Mutations in a minibinder against a Vibrio Mor transcription activator family protein

Target, a Mor transcription activator family protein from Vibrio (possibly a single domain): MKTSNITQTSILDNLDTTIMPKQVQELIELLGVNEAYEFICQFGGQVKYIAKSPQRTSLKTVIKPENLAVLCAHFGGITLEVPKREHFDRQIRNLQIKQASVDGASRSELALKYNLSIRQIGNIKNK

Starting binder: MSRRERRREFAEELRELIREFRGKKPTDEQTEVAKRLQAILGRTGAKRSPEEREDLAAFILSQ

Structure prediction before any mutation:
């Protein structure tokens, strides 16, 4: 059962977008972080032509109409290389590690759970 | 206003217009909807003919 208190702040709202590639930053600025992540999860690593008219693209079958409208209005006529999701996933993992550490998890527990060295866990916690 | 801020503002304005007129017939409502949409679309970097702009506007307003 989900309660309002378990998601006080969306983890996506806490990402540092300034260190992400320019192409990822553009998508976040256009779509917002949640919708940019959804788009990148779905199409990351693909090359996609963005039609000037949403009715002329196969993307209309897989992208929400609001997002497709924004993409077509901004990128119409451009072939878009959709960024990979790894820049999001790495930061999400690191925030999860920081929260678990605050909640009492040891470096050894976190290293095992996330398949990282104890030194890597320490570096993430100290950032 | 930075380029990043303009992109966010563009996307937000477009979505707000879509929500405001979802399910309505813009040609039956008012010319101002068309003007607002054309102003938003004119601020994009994409080159579009008048016909392509009208086509996109019709799609956006049908959402």
């Amino acid at each position: 059962m989900k309660t309002s208190n378990i998601t006080q702040t969306s983890i996506l709202d806490n990402l540092d977008t300034t260190i992400m590639p320019k192409q990822v930053q553009e998508l976040i600025e256009l779509l917002g972080v949640n919708e940019a992540y959804e788009f990148i999860c779905q199409f990351g690593g693909q090359v996609k032509y963005i039609a000037k008219s949403p009715q002329r693209t196969s993307l209309k079958t897989v992208i929400k109409p609001e997002n497709l409208a924004v993409l077509c209005a901004h990128f119409g006529g451009i072939t878009l290389e959709v960024p990979k999701r790894e820049h999001f996933d790495r930061q999400i993992r690191n925030l999860q590690i920081k929260q678990a550490s605050v909640d009492g998890a040891s470096r050894s527990e976190l290293a095992l759970k996330y398949n990282l060295s104890i030194r890597q866990i320490g570096n993430i916690k100290n950032k | 206003m930075s380029r990043r801020e303009r992109r966010r503002e563009f996307a937000e304005e477009l979505r707000e217009l879509i929500r405001e007129f979802r399910g309505k017939k813009p040609t039956d409502e008012q010319t101002e909807v068309a003007k607002r949409l054309q102003a938003i679309l004119g601020r994009t970097g994409a080159k579009r003919s008048p016909e392509e702009r009208e086509d996109l506007a019709a799609f956006i307003l049908s959402q």

All structures and effects described here are computed, and none rests on a binding measurement.

1. L14E with L41Q versus the starting binder: predicted weaker. Binder L14, in helix 1, rests against target V70, while L41, in helix 2, only grazes target A73. The mutant cannot be placed reliably on the target. A charged or polar group probably suits this nonpolar patch poorly, but the two mutations cannot be judged separately.

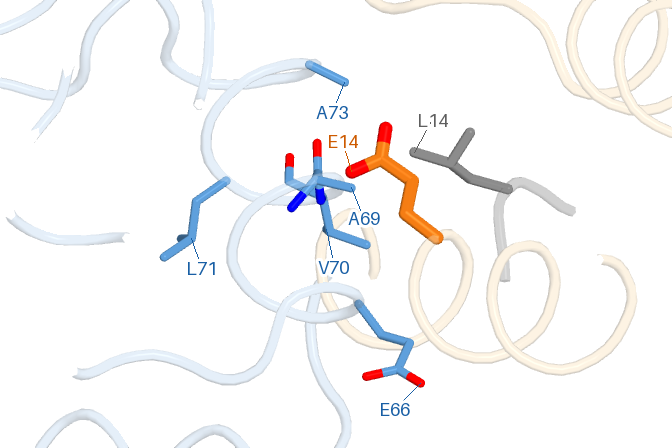
L14E overlaid on the parent's pose near target A69, V70 and A73, with the old side chain gray, the new one orange and target residues blue. Each close-up shows one of several predicted models, with close polar atoms joined by dashes; the text follows the consensus of the predictions, so the two can differ.

2. With R15M, predicted binding goes down. Binder R15, in helix 1, hydrogen bonds to the backbone of target L30 and lies against target L31. The mutant's binding mode is uncertain. Methionine keeps a long, flexible chain but cannot donate that hydrogen bond, which may explain the loss.

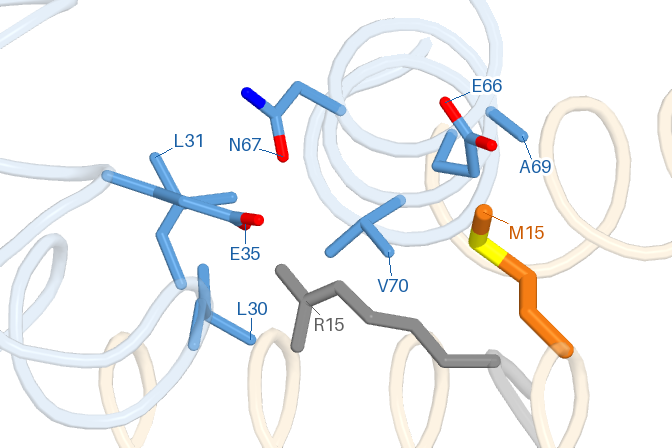
R15M overlaid on the parent's pose near target L30, L31, E66 and N67.

3. Introducing E16A raises the binder's predicted affinity. Neither residue at this helix 1 position touches the target consistently, so contacts do not explain the gain. Alanine may favor the helix, or removing a negative charge may help near an acidic target surface. This mutant becomes the parent.

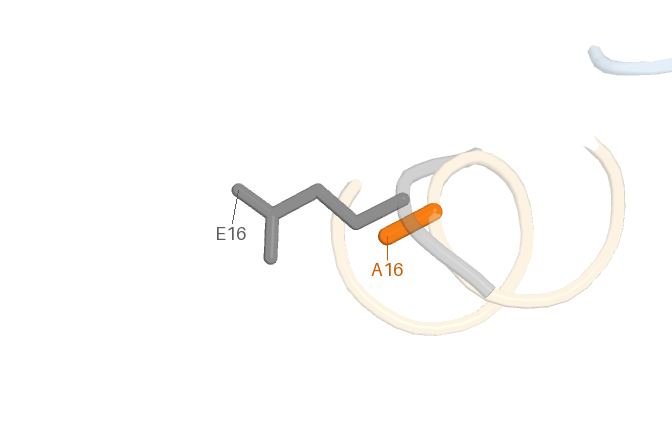
E16A, with no target residue close enough to be drawn.

4. R22Y versus the parent: predicted much weaker. Binder R22, in the loop after helix 1, forms a salt bridge with target E66. Tyrosine has no positive charge to offer this glutamate, and the mutant finds no dependable docking position, suggesting that the charge pair helps anchor the binder.

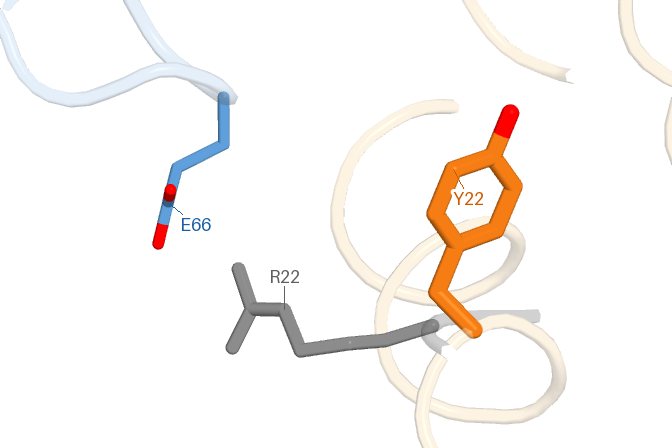
R22Y overlaid on the parent's pose beside target E66.

5. Binding is predicted to go up with L56F. In the parent, this helix 3 leucine contacts target P54. Phenylalanine retains that contact, reaches target A69, C72 and A73, and makes a backbone hydrogen bond to target S53. The broad ring appears to fill the space among these small residues better. Elsewhere, binder R15 meets target V70, binder L41 meets target A73, and binder K47 gains a backbone hydrogen bond to target K52. Binder E52 loses its salt bridge to that lysine, and binder F59 leaves target A69. L56F is carried forward.

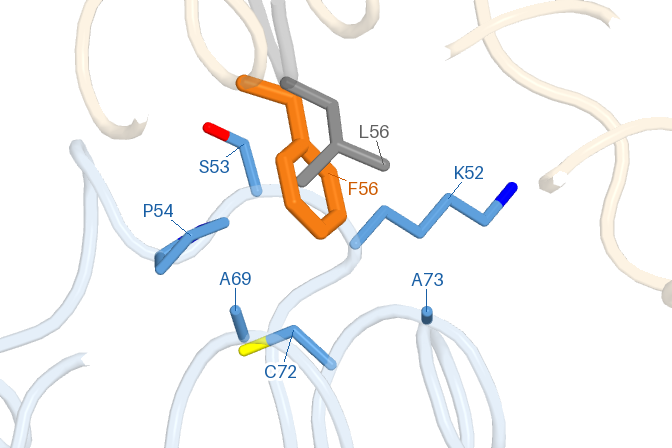
L56F among target S53, P54, A69, C72 and A73.

6. Introducing D55E and F59W, both in helix 3, sharply lowers predicted affinity. Binder E55 preserves the aspartate's salt bridge to target R56 and now leans on target S53, Q55 and R56. Tryptophan adds target A69 to the phenylalanine's contacts with target P54, Q55 and P65. However, binder F56 loses its backbone hydrogen bond to target S53, and binder E52 moves off target K52. The larger side chains may displace the helix, though neither can be blamed individually.

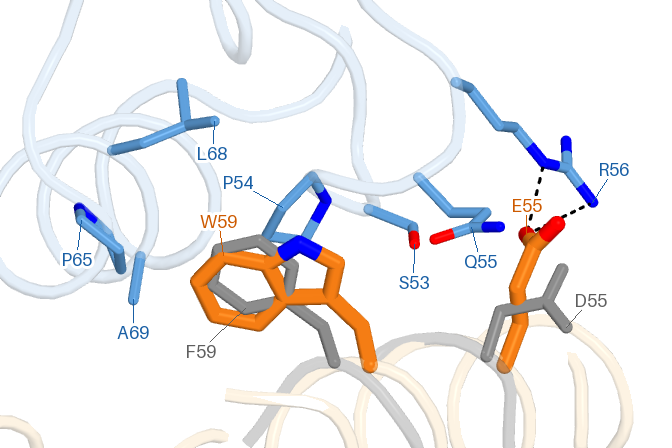
D55E and F59W beside target S53, P54, Q55, R56, P65 and A69.

7. R7L with E52D versus the parent: predicted stronger. In helix 1, binder R7 forms salt bridges with target E26 and E29, whereas leucine lies against target E26 and the nonpolar L30. Neighboring binder arginines take up the acidic partners, R3 pairing with E26 and R8 with E29, and binder R4 hydrogen bonds to target Q25. In helix 3, the shorter D52 largely gives up the glutamate's contact with target K52. Adding nonpolar contact while both acids remain paired plausibly helps, but neither mutation is tested alone. Both enter the parent.

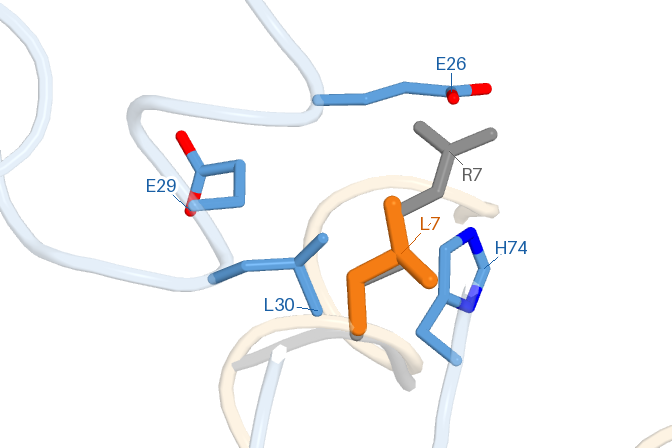
R7L near target E26, E29, L30 and H74.

8. With F56I, predicted binding falls steeply. Isoleucine retains contact with target A73 but loses target P54, A69 and C72, along with the backbone hydrogen bond to target S53. Binder F59 gains contact with target A69, but binder R15, R19 and K47 lose interactions with target V70, E66 and K52, respectively. Since leucine also fares worse than phenylalanine here, the site seems to need the ring's reach and shape as well as hydrophobicity.

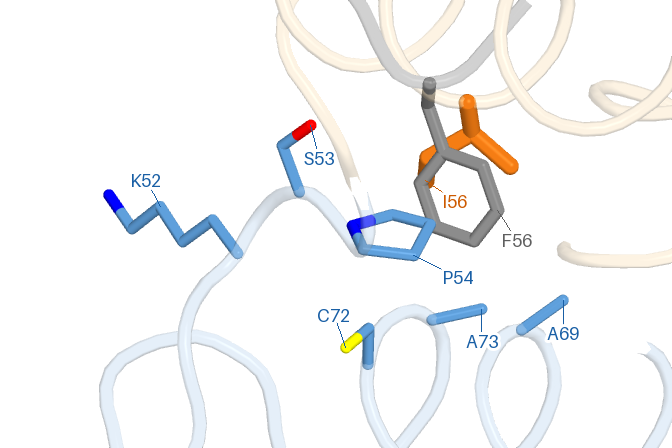
F56I among target S53, P54, A69, C72 and A73.

9. Introducing D55E and F59W into the present parent greatly lowers its predicted affinity. Binder E55 keeps the salt bridge to target R56, adds a hydrogen bond to target S53 and touches target Q55, while W59 again reaches target A69. As in mutant 6, binder F56 loses its backbone hydrogen bond to target S53; here the salt bridge from binder R19 to target E66 also disappears. The added local contacts appear to come at the expense of the overall fit.

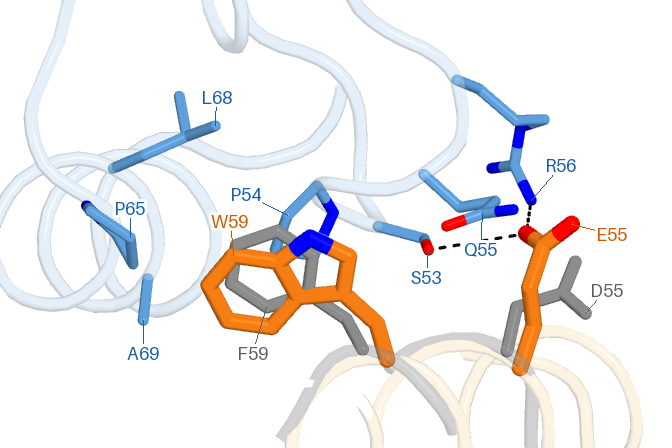
D55E and F59W beside target S53, P54, Q55, R56, P65 and A69.

10. R3L versus the parent: predicted weaker. Binder R3, at the start of helix 1, forms a salt bridge with target E26, whereas leucine finds no lasting partner. Further along the helix, R15 loses a hydrogen bond to target N67, and R19 its salt bridge to target E66. Unlike position 7, this position apparently offers leucine no nonpolar surface in exchange for the charge.

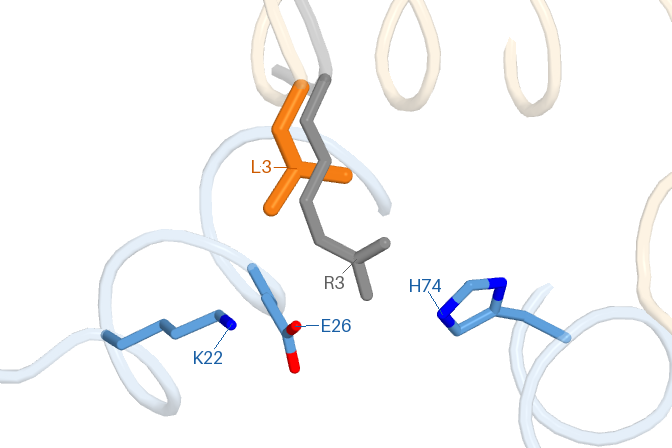
R3L near target K22, E26 and H74.

11. Predicted binding stays about level with R4K. At this helix 1 position, lysine reproduces the arginine's hydrogen bond to target Q25 and its contacts with target Q25 and E29. Binder L7 also comes to touch target E29. Either long, basic side chain seems adequate, and the parent keeps R4.

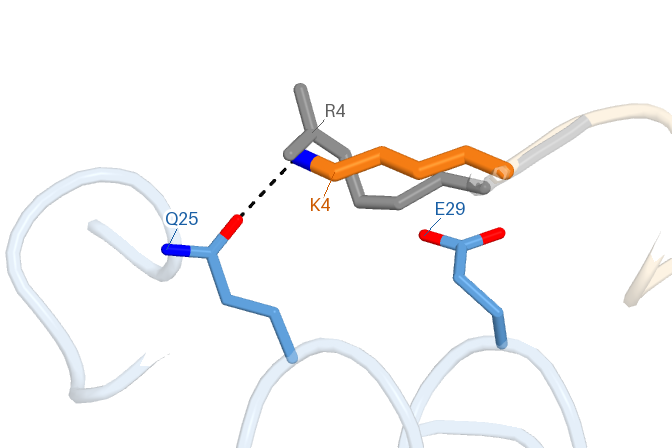
R4K beside target Q25 and E29.

12. Introducing F59Q lowers predicted affinity substantially. Glutamine still touches target P54 and Q55 but loses target P65, and binder F56 loses its backbone hydrogen bond to target S53. New interactions of binder R4 with target T17 and E29, and of binder R48 with target A73, do not compensate. A flat, nonpolar ring probably bridges the target's prolines better than a flexible amide does.

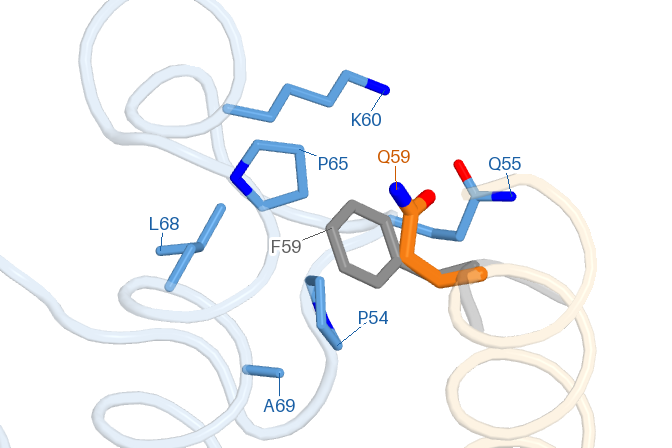
F59Q near target P54, Q55, P65 and A69.

13. A58L versus the parent: predicted roughly equivalent. Although this helix 3 position neighbors binder F59, neither alanine nor leucine makes persistent contact with the target. The added bulk seems to have nothing to engage, and A58 is retained.

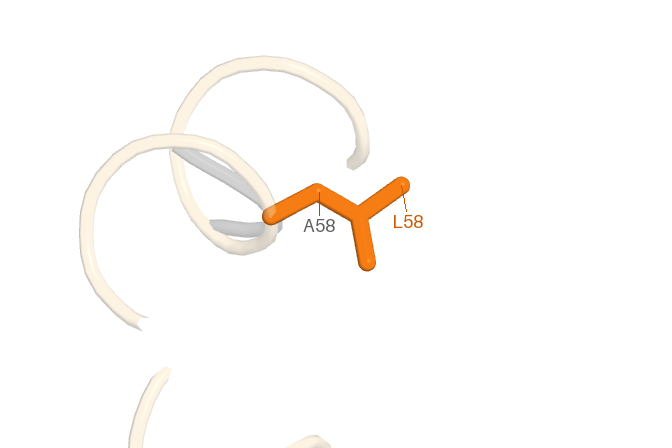
A58L, with no target residue close enough to be drawn.

14. With R15H, binding is expected to go down. In this parent, binder R15 hydrogen bonds to target N67 and the backbone of target L30, and forms a salt bridge with target E66. Histidine keeps the arginine's close contact with target E66 and V70, but trades those polar interactions for a hydrogen bond to the E66 backbone. Binder R19 also loses its salt bridge to E66. Together with R15M, this suggests a need for arginine's combination of reach, charge and hydrogen-bond donors.

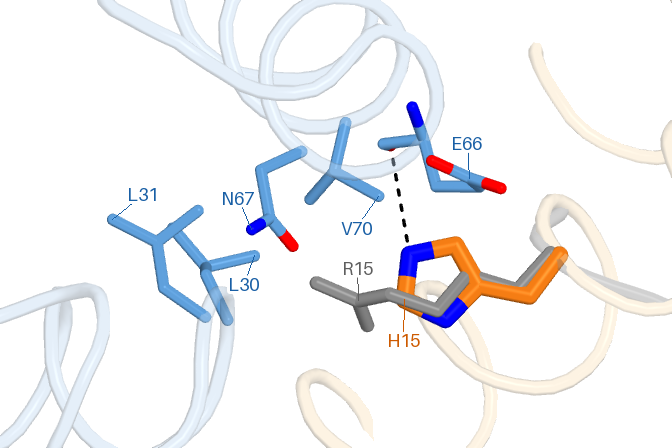
R15H among target L30, L31, E66, N67 and V70.

15. Introducing A46I leaves predicted affinity essentially unchanged. In the loop before helix 3, alanine brushes target G76, and isoleucine only skims target A73 and H74. Binder R4 gains a salt bridge with target E29, and binder D55 a contact with target Q55, without evident benefit. The position seems too peripheral for extra bulk to matter, and the parent keeps A46.

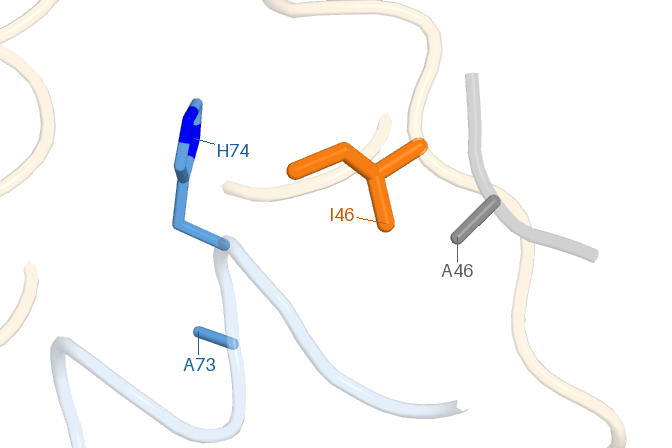
A46I near target A73 and H74, with the parent overlaid on the mutant's pose.

16. R19Y versus the parent: predicted much weaker. Binder R19, late in helix 1, forms a salt bridge with target E66. With tyrosine, the modelled complex has no trustworthy arrangement. As with R22Y, replacing a flexible, positive side chain with a neutral ring probably removes a needed partner for this glutamate.

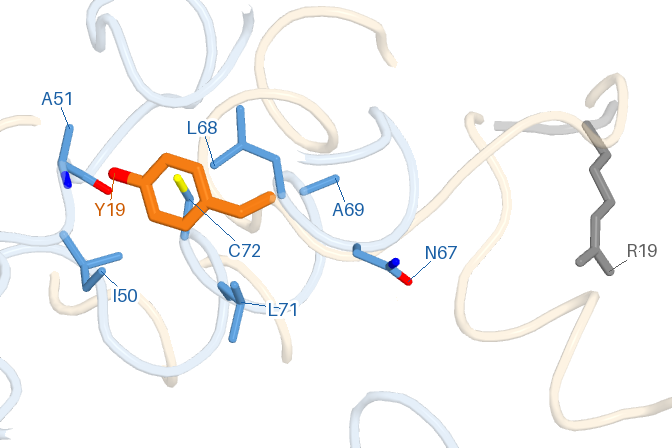
R19Y overlaid on the parent's pose near target N67, L68, A69 and C72.

The best design is mutant 7, which carries R7L, E16A, E52D and L56F. Its interface is modelled with confidence, and it is predicted to bind far better than the starting binder.

Final binder: MSRRERLREFAEELRALIREFRGKKPTDEQTEVAKRLQAILGRTGAKRSPEDREDFAAFILSQ

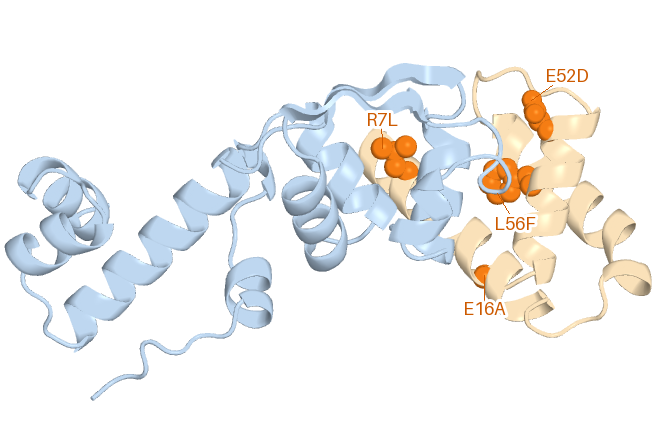
The final complex, with the target pale blue, the binder pale orange and side chains that differ from the start as orange spheres.

For this target, the predictions favor a nonpolar center flanked by positive charges. Binder L7, F10, A11, L14 and L41 together cover target L30, A69, V70, A73 and H74, although their individual contributions are not isolated. Phenylalanine is preferred at binder position 56, spanning target P54, A69, C72 and A73, and at position 59, against target P54 and P65. Arginine is favored at binder positions 15, 19 and 22 around target E66, and at position 3 opposite target E26, while position 4 accepts arginine or lysine. In the model, binder R8 and D55 add salt bridges to target E29 and R56, and binder K47 and R48 hydrogen bond to the target through backbone atoms.

The predictions argue against replacing the arginines facing target E26 and E66, making binder positions 14 and 41 polar together, using leucine or isoleucine at 56 or glutamine at 59, and enlarging 55 and 59 together. Extra hydrophobic bulk at binder position 46 or 58 brings no predicted benefit.